Researcher: This site on phytanoyl-CoA dioxygenase mixes exposed aromatic and methionine side chains with polar, often acidic loops. How does a nanobody cover the greasy surface without burying polar groups that have no partner?

The target is: MRFPSPDAPGDDGWHVDASFPGDDPSSFFSWRMNVASRGRALLMLFLFSDVGEDDAPTRLRVGSHQDIARLLEPQGDAGLSFMDVAGKVDVSAHREVAFATGEAGTVYLCHPFLVHAAQPHRGTRPKFMAQPPLLSSSAFQVRRTDGLDSPLERSIRLALERTA

The starting nanobody is: QVQLQESGGGLVQAGDSLRLSCAASGRLFSNAQFGWFRQAPGKEREFVAASSGSTKYADSVKGRFTISRNNAKNTVYLQMNSLKPEDTAVYYCVAVERREYGGFLSGSPSMYWGQGTQVTVSS

Folding the sequences together gives this model.
């Protein structure tokens, strides 16, 4: 829930959500992500109120999941920590920014690697939204040869096949 | 109302000590885990220290820097001893708060950054 405010929100930094524990599961800073998206299937945004451009919609760097996939791939199964990725999100700074607007009942189904951020509420009505996790019991298979890629697996594979 | 406010930066000589403070709102202090990042000119932000379950330090500061807190004042500190010119940077207080939805911990975390405080260490 976010109300209109003249103050900066403080939580408006670009990030990617981590999805499995690191060496200290109690440390929010040390949770990790890897190119197979261990532990997370989707980033989801649920709008419980109407959210216009001035109602603090979530900011999304469109296509940034590709940049994050390339950042994660060299790290293998160990991946990177939430902190490591937070320091490197500028790999996606060239991406266009879109706002997660919509009527109440709108659901955004986003790639788990999508770079996103909050923003100040400059409107007149409260925003009610949630980001419930969609967890996964198995990692993505990003190098499938059987043609049975999910859309999420395909997007990672194509990003990794694109040469520099 | 800002959620995190750093103070205590300044210009010091190599070998000096400096203590940074990060005042947090009471709600955030009670619910978040805290850390410090820094960013030198032309470089990426780098992790410095976290008070998150156990304490953790970047190798470049281990043994010289200490993170601590005063619960009565809702304040997190970074004590920086034996400062070197390579410690010159803007230092940011960071708070990370897990979100819960019906007992789940894996909603998008709220990540709060302060505005930063400049530390300059002259040789």
């Amino acid at each position: 829930m976010r109300f209109p405010s003249p103050d900066a929100p403080g939580d408006d930094g670009w990030h990617v959500d981590a999805s499995f524990p690191g060496d200290d599961p109690s440390s929010f800073f040390s949770w990790r992500m890897n190119v197979a998206s261990r532990g997370r299937a989707l980033l989801m945004l649920f709008l419980f109120s109407d959210v216009g451009e001035d109602d603090a919609p979530t900011r999304l760097r469109v296509g940034s999941h590709q940049d994050i996939a390339r950042l994660l791939e060299p790290q293998g199964d160990a991946g990177l920590s939430f902190m490591d990725v937070a320091g490197k999100v500028d790999v996606s700074a060239h991406r266009e920014v879109a706002f997660a607007t919509g009527e109440a009942g709108t659901v955004y189904l986003c790639h788990p690697f999508l770079v996103h951020a909050a923003q100040p509420h400059r409107g007149t009505r409260p925003k009610f939204m949630a980001q419930p996790p969609l967890l996964s019991s198995s990692a993505f298979q990003v190098r499938r040869t059987d043609g049975l890629d999910s859309p999420l697996e395909r997007s990672i594979r194509l990003a990794l096949e694109r040469t520099a | 109302q800002v959620q995190l406010q750093e103070s205590g930066g300044g210009l010091v000589q190599a070998g000096d000590s400096l203590r940074l403070s990060c005042a947090a709102s009471g709600r955030l202090f009670s619910n978040a885990q805290f850390g410090w990042f820094r960013q030198a000119p032309g470089k990426e932000r780098e992790f410095v220290a976290a008070s998150s379950g156990s304490t953790k330090y970047a190798d470049s500061v281990k043994g010289r820097f200490t993170i601590s807190r005063n619960n009565a004042k809702n304040t997190v500190y970074l004590q920086m001893n034996s400062l070197k010119p390579e410690d010159t940077a803007v230092y940011y207080c960071v708070a990370v708060e897990r979100r819960e939805y019906g007992g789940f911990l894996s909603g998008s975390p709220s990540m709060y950054w302060g505005q930063g405080t400049q530390v300059t260490v002259s040789s």

Modeller: The structures and binding effects discussed here are computed, not measured. Numbering runs sequentially along each chain, without an antibody scheme. Initially, the binder's CDR3 lies across the target's helical F28, F29 and F82 and reaches the loops around G10 and Q131, while its framework meets target M83 and K88. Each candidate is built on the best design so far, the template, and compared with it.

Researcher: Should I expect Q33→W + S108→T in the binder to boost binding?

Modeller: No, expect a decline. In the template, Q33 in CDR1 hydrogen-bonds to the backbone of target S26 and F28, and S108 in CDR3 bonds to target D17 and Q131. The candidate cannot be placed reliably. Disrupting those bonds may be the cause, but neither swap can be blamed individually, and both are dropped.

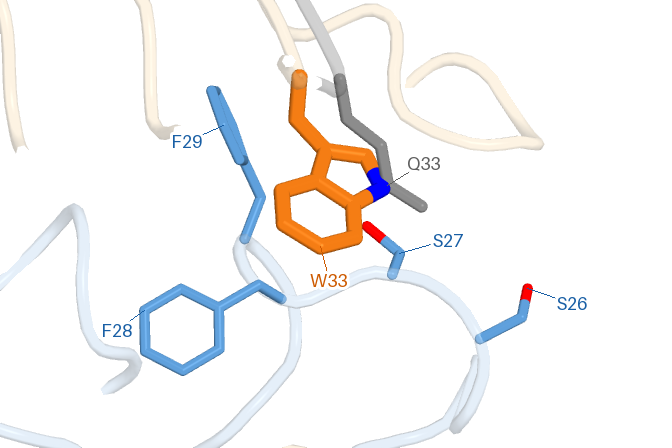
Q33→W beside target S26, S27, F28 and F29, with the old side chain gray, the new one orange and target residues blue. Throughout, dashed lines are the polar contacts of just the one model drawn; the text counts only contacts that most of the models share.

Researcher: Is the F104→L candidate a poorer binder than the template?

Modeller: No, it is predicted to be equivalent. Neither side chain keeps a lasting contact with the target from this CDR3 position, so there is probably little to lose. The template stands.

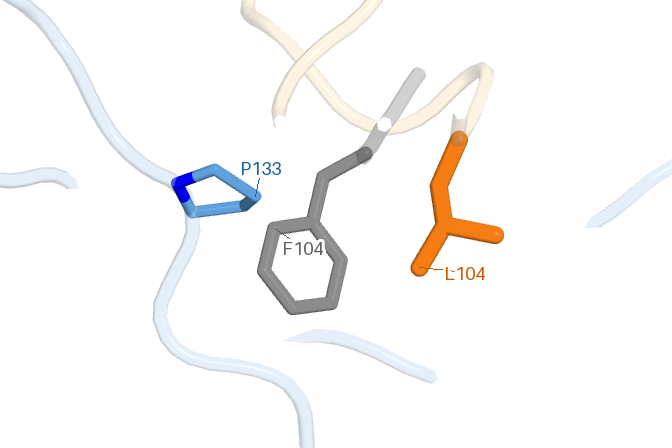
F104→L, shown with target P133.

Researcher: Does Y112→P tend to improve or spoil binding?

Modeller: It seems to do neither in the predictions. Y112 in CDR3 rests against target G10 and D11, whereas proline only grazes G10. The pose shifts: binder L105 gains target F28, while contacts from binder V94, S108 and M111 are lost. These changes may offset one another. Tyrosine stays.

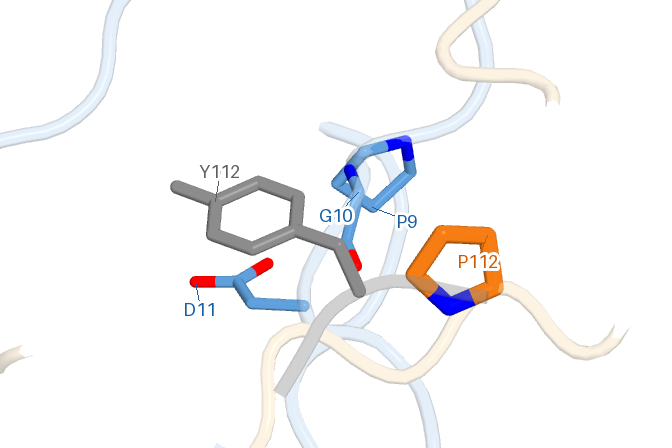
Y112→P, shown with target P9, G10 and D11.

Researcher: How does Y101→H change affinity?

Modeller: Predicted affinity is about unchanged. Y101 in CDR3 lies along target A130, Q131 and P132, and the smaller histidine merely brushes Q131, P132 and P133. That suggests close packing by this ring is dispensable. The swap is not kept.

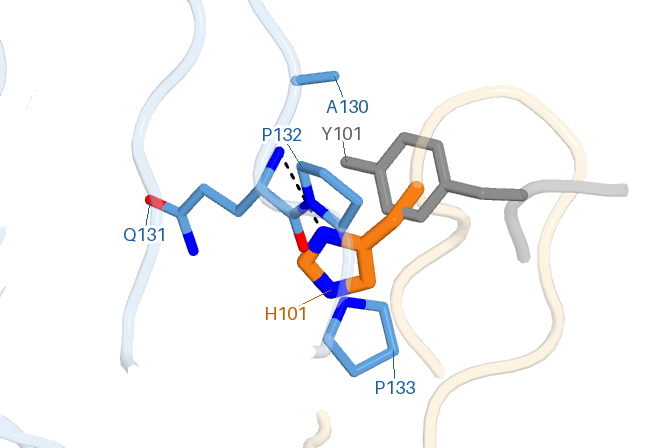
Y101→H, shown with target A130, Q131, P132 and P133.

Researcher: If we swap in M111→I, does the binder hold on any differently?

Modeller: Yes, it is predicted to hold on better. M111 in CDR3 touches target F82 and A86; isoleucine touches F82 and M83. Binder V96 and W113 also gain M83, and binder E44 settles against target K88, although binder F47 loses M83 and S108 loses its bond to target D17. A compact, branched side chain may fit this hydrophobic helix better than flexible methionine. I111 enters the template.

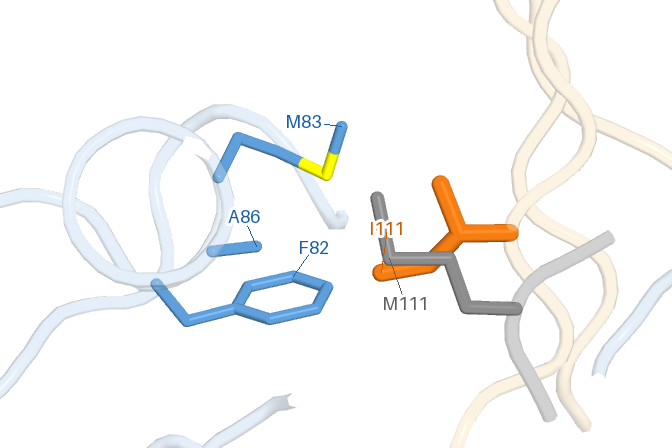
M111→I, shown with target F82, M83 and A86.

Researcher: Does S52→N impair binding?

Modeller: No, modelled binding is left intact. S52 in CDR2 hydrogen-bonds to target S27 and touches F29. Asparagine remains against S27 but bonds to target S26, including its backbone. This looks like an even trade of polar partners, and serine stays.

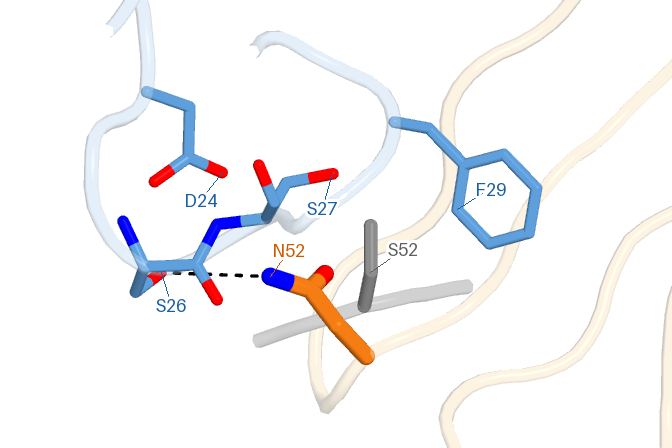
S52→N, shown with target D24, S26, S27 and F29.

Researcher: Should I expect a boost from G35→K + S52→N?

Modeller: No, expect a steep decline. G35 in CDR1 just brushes target F29 and binder S52 bonds to target S27, but the candidate has no dependable pose. Since S52→N alone is tolerated, lysine is the likely cause, perhaps because it forces a long, charged chain into a tight, greasy space. Neither swap is kept.

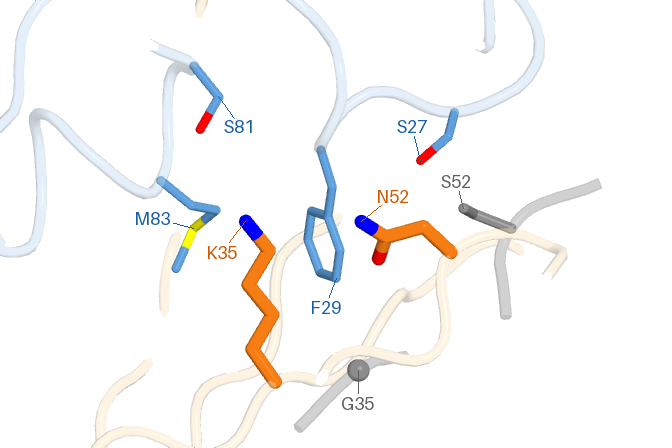
G35→K + S52→N, shown with target S27, F29, S81 and M83.

Researcher: Is S54→G a poorer binder than the template?

Modeller: No, it is computed to be an equivalent one. S54 in CDR2 has only a glancing contact with target D24 in this template, and glycine has none that persists. The hydroxyl apparently adds little. The template is unchanged.

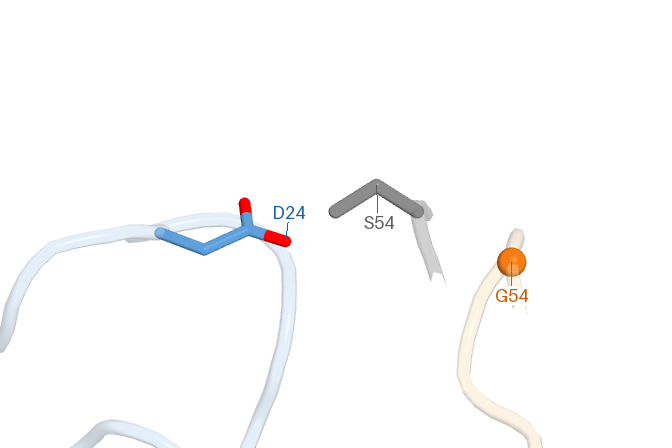
S54→G, shown with target D24.

Researcher: Would G35→N tend to improve binding or spoil it?

Modeller: It is predicted to spoil it badly. Where glycine sits lightly by target F29, asparagine leaves the binder without a trustworthy placement. Asparagine is neutral, so charge alone cannot explain the trouble here; crowding could. Glycine stays.

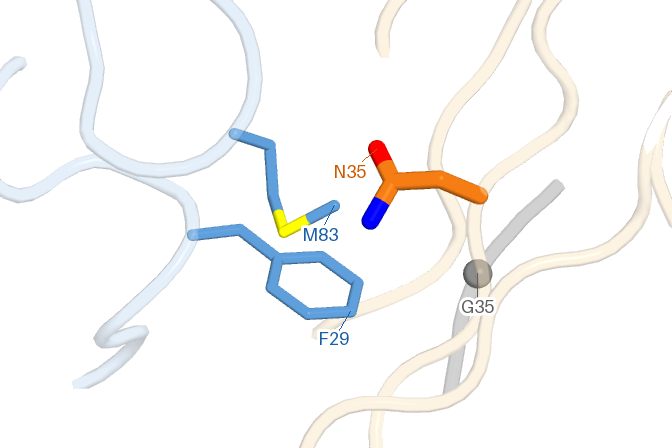
G35→N, shown with target F29 and M83.

Researcher: How does V96→L + R98→P change affinity?

Modeller: It raises predicted affinity. In CDR3, V96 contacts target F28, F29, F82 and M83, and leucine contacts all but F82. Binder R98 only skims F28, whereas proline rests against it. Leucine may fill the hydrophobic patch better, and proline may stiffen the loop, but this pair cannot apportion the credit. Both join the template.

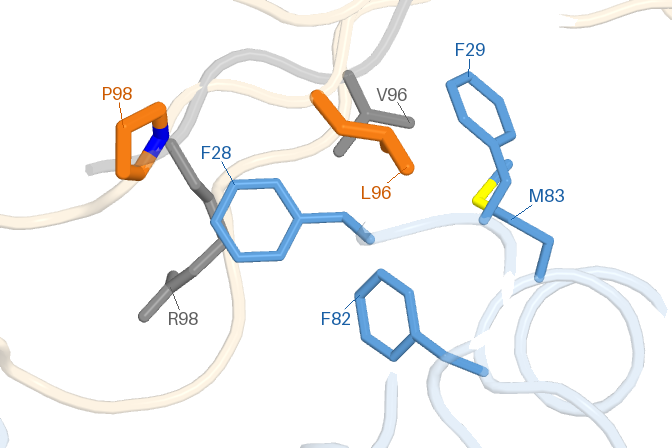
V96→L + R98→P, shown with target F28, F29, F82 and M83.

Researcher: With L96→D, does the binder hold on any differently?

Modeller: Yes, it is expected to lose much of its hold. Leucine nestles among target F28, F29 and M83, while aspartate yields no reliable pose. Burying a carboxylate there would probably strip away its water without supplying a partner. Leucine is retained.

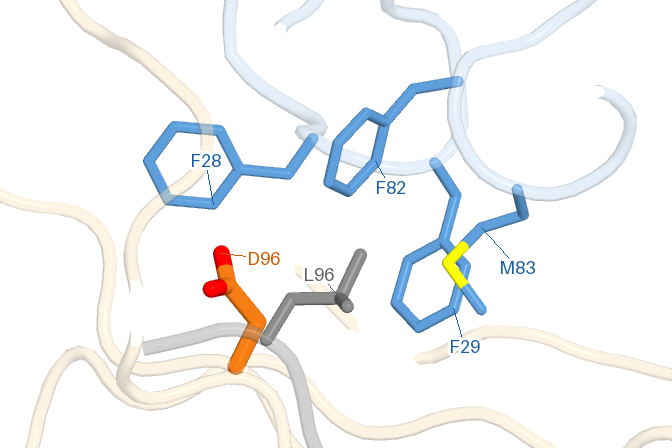
L96→D laid onto the earlier design's pose, with target F28, F29, F82 and M83.

Researcher: Does F34→Y + A50→S impair binding?

Modeller: No, predicted binding is preserved. Either ring at CDR1 position 34 scarcely reaches target F29, and either small residue at CDR2 position 50 sits against it. The added hydroxyls seem to bring nothing, so the template stands.

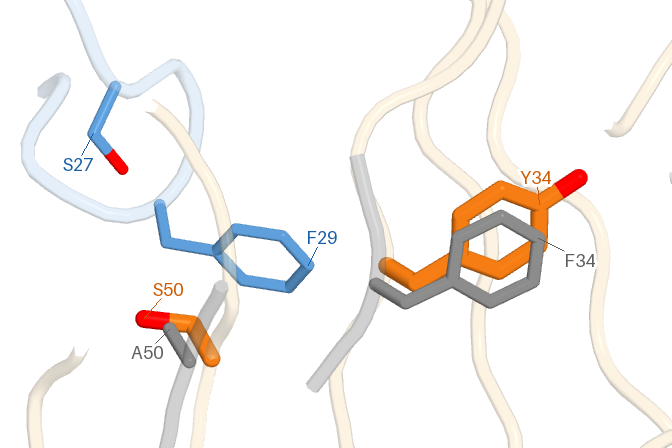
F34→Y + A50→S, shown with target S27 and F29.

Researcher: Should I expect Y112→R to boost binding?

Modeller: No, expect no change. Arginine keeps tyrosine's contact with target G10, gives up D11 and hydrogen-bonds to the backbone of target P9. Binder S52 gains target F29 and binder S108 bonds to target D17, yet the extra contacts bring no evident benefit. Tyrosine remains.

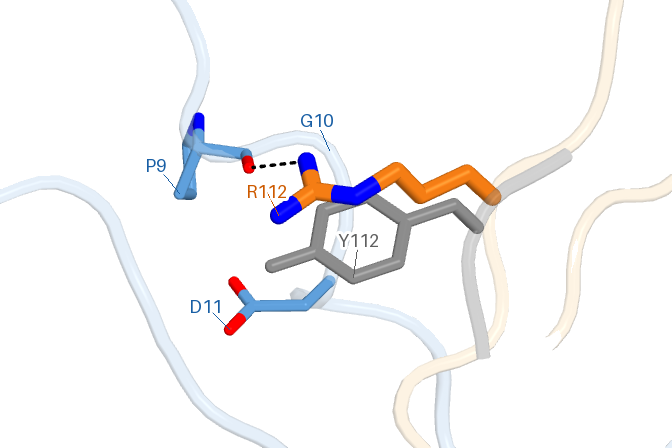
Y112→R, shown with target P9, G10 and D11.

Researcher: Is G35→L a poorer binder than the template?

Modeller: Yes, a far poorer one by prediction. Leucine presses on target F29 and M83, where glycine hardly meets F29. However, binder F37 and V94 lose F29, and binder S52 loses its packing against target S27. New contacts, including binder F104 with target F28 and W31, do not compensate. Charged, polar and greasy replacements all fare badly, suggesting that space is the constraint. Glycine stays.

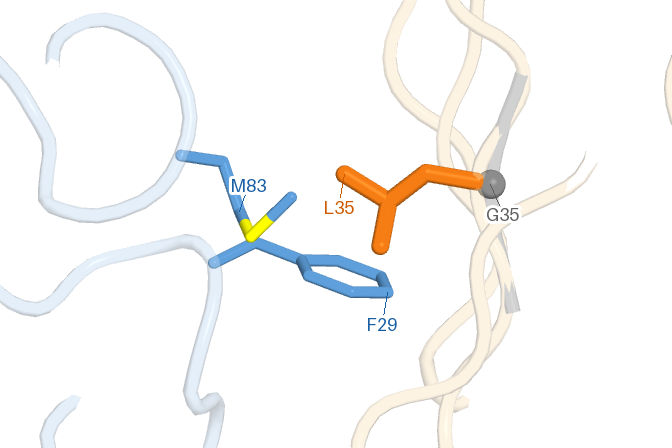
G35→L with the old binder laid onto the new pose, beside target F29 and M83.

Researcher: Does P109→L + Y112→F tend to improve or spoil binding?

Modeller: Neither, as modelled. Both CDR3 positions keep their target partners: F28 and F82 for 109, G10 and D11 for 112. Among other changes, binder R99 gains a salt bridge to target D17 while binder S108 loses contacts with D17 and A18. Preserved packing may explain the tie. Neither swap is adopted.

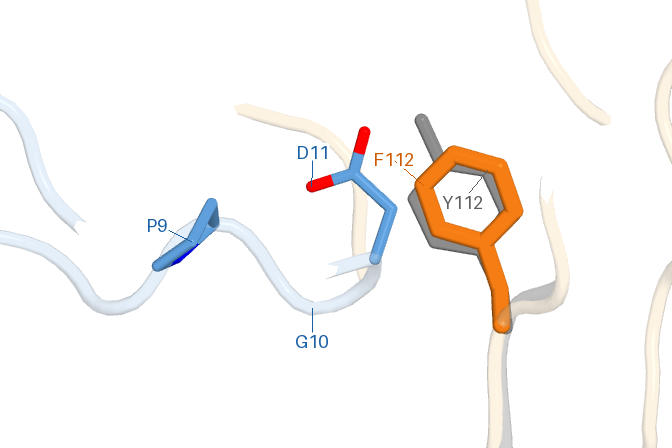
Y112→F, shown with target P9, G10 and D11.

Researcher: How does S106→T change affinity?

Modeller: It is expected to raise it. S106 in CDR3 lies against target Q131; threonine meets P133 instead, and binder R99 gains a salt bridge with target D17. The added methyl plausibly suits the proline ring. That bridge also appears in the previous candidate without a gain, so it may not suffice alone. T106 is carried forward.

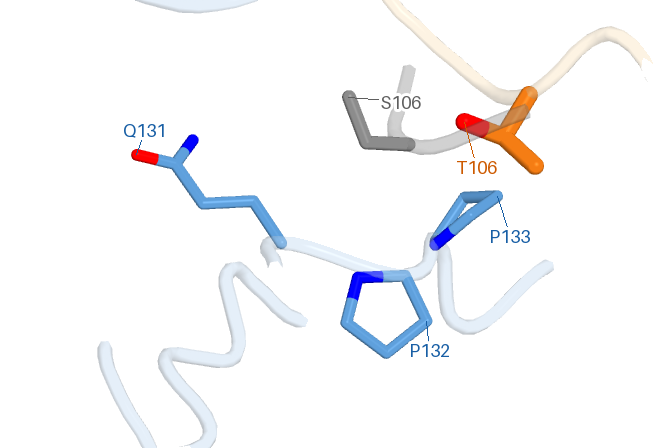
S106→T, shown with target Q131, P132 and P133.

Researcher: If we swap in L96→V, does the hold change?

Modeller: Yes, the predicted hold weakens sharply. In this template leucine reaches target F28, F29, F82 and M83, while the shorter valine misses F82. Salt bridges from binder K56 to target D24 and binder R99 to target D17 also vanish, despite new packing elsewhere. This suggests leucine contributes to the earlier paired gain, and it stays.

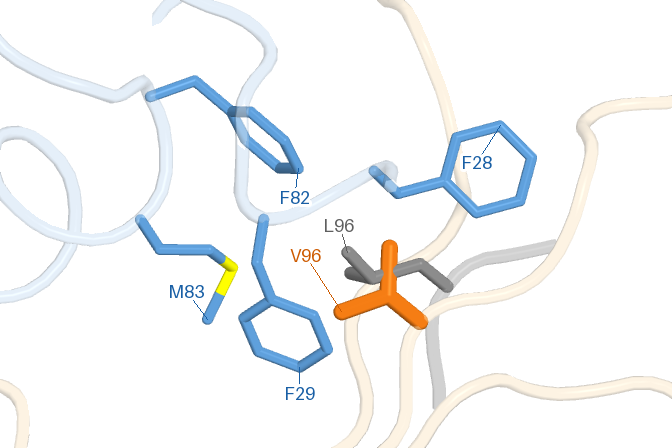
L96→V, shown with target F28, F29, F82 and M83.

Researcher: Does L96→I impair binding?

Modeller: Yes, modelled binding is severely impaired. Isoleucine touches the same target residues as leucine, so its own contacts do not explain the drop. Like valine, it branches next to the backbone, which may reposition CDR3; the same salt bridges disappear while binder L105 and T106 find new partners. The template keeps leucine.

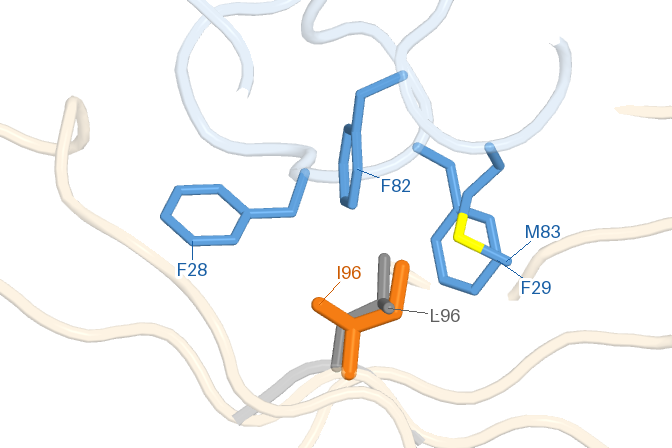
L96→I, shown with target F28, F29, F82 and M83.

Researcher: Which design comes out best overall?

Modeller: The one carrying V96→L + R98→P + S106→T + M111→I. It is predicted to bind far better than the start, with a confidently modelled interface.

Its sequence is: QVQLQESGGGLVQAGDSLRLSCAASGRLFSNAQFGWFRQAPGKEREFVAASSGSTKYADSVKGRFTISRNNAKNTVYLQMNSLKPEDTAVYYCVALEPREYGGFLTGSPSIYWGQGTQVTVSS

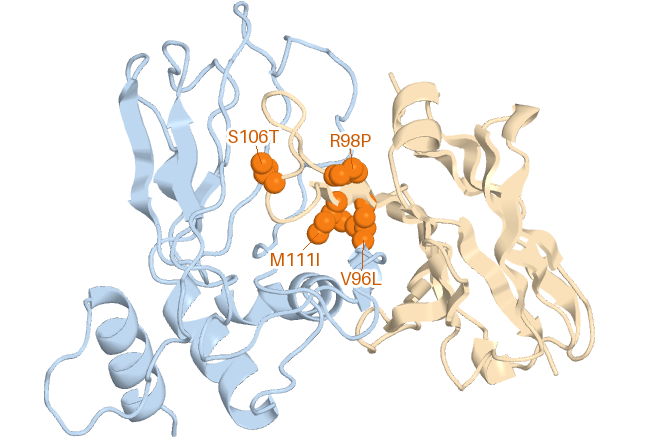
The whole final complex, with the target pale blue, the binder pale orange and side chains that differ from the start as orange spheres.

Researcher: So what does this target want from a binder?

Modeller: The predictions favor carefully shaped hydrophobic cover for target F28, F29, F82 and M83. On the binder, that means leucine at 96, isoleucine at 111 and glycine leaving room at 35. Proline at 98 fits, though its separate contribution is unknown. Threonine is favored at 106, beside target P133.

Around that core, binder Q33 and S108 hydrogen-bond to the target's backbone, and binder E44, K56 and R99 pair with target K88, D24 and D17, respectively. Binder positions 34, 50, 52, 54, 101, 104, 109 and 112 tolerate the swaps tried without benefiting. The predictions argue against adding bulk at 35, putting aspartate or a beta-branched residue at 96, or combining tryptophan at 33 with threonine at 108.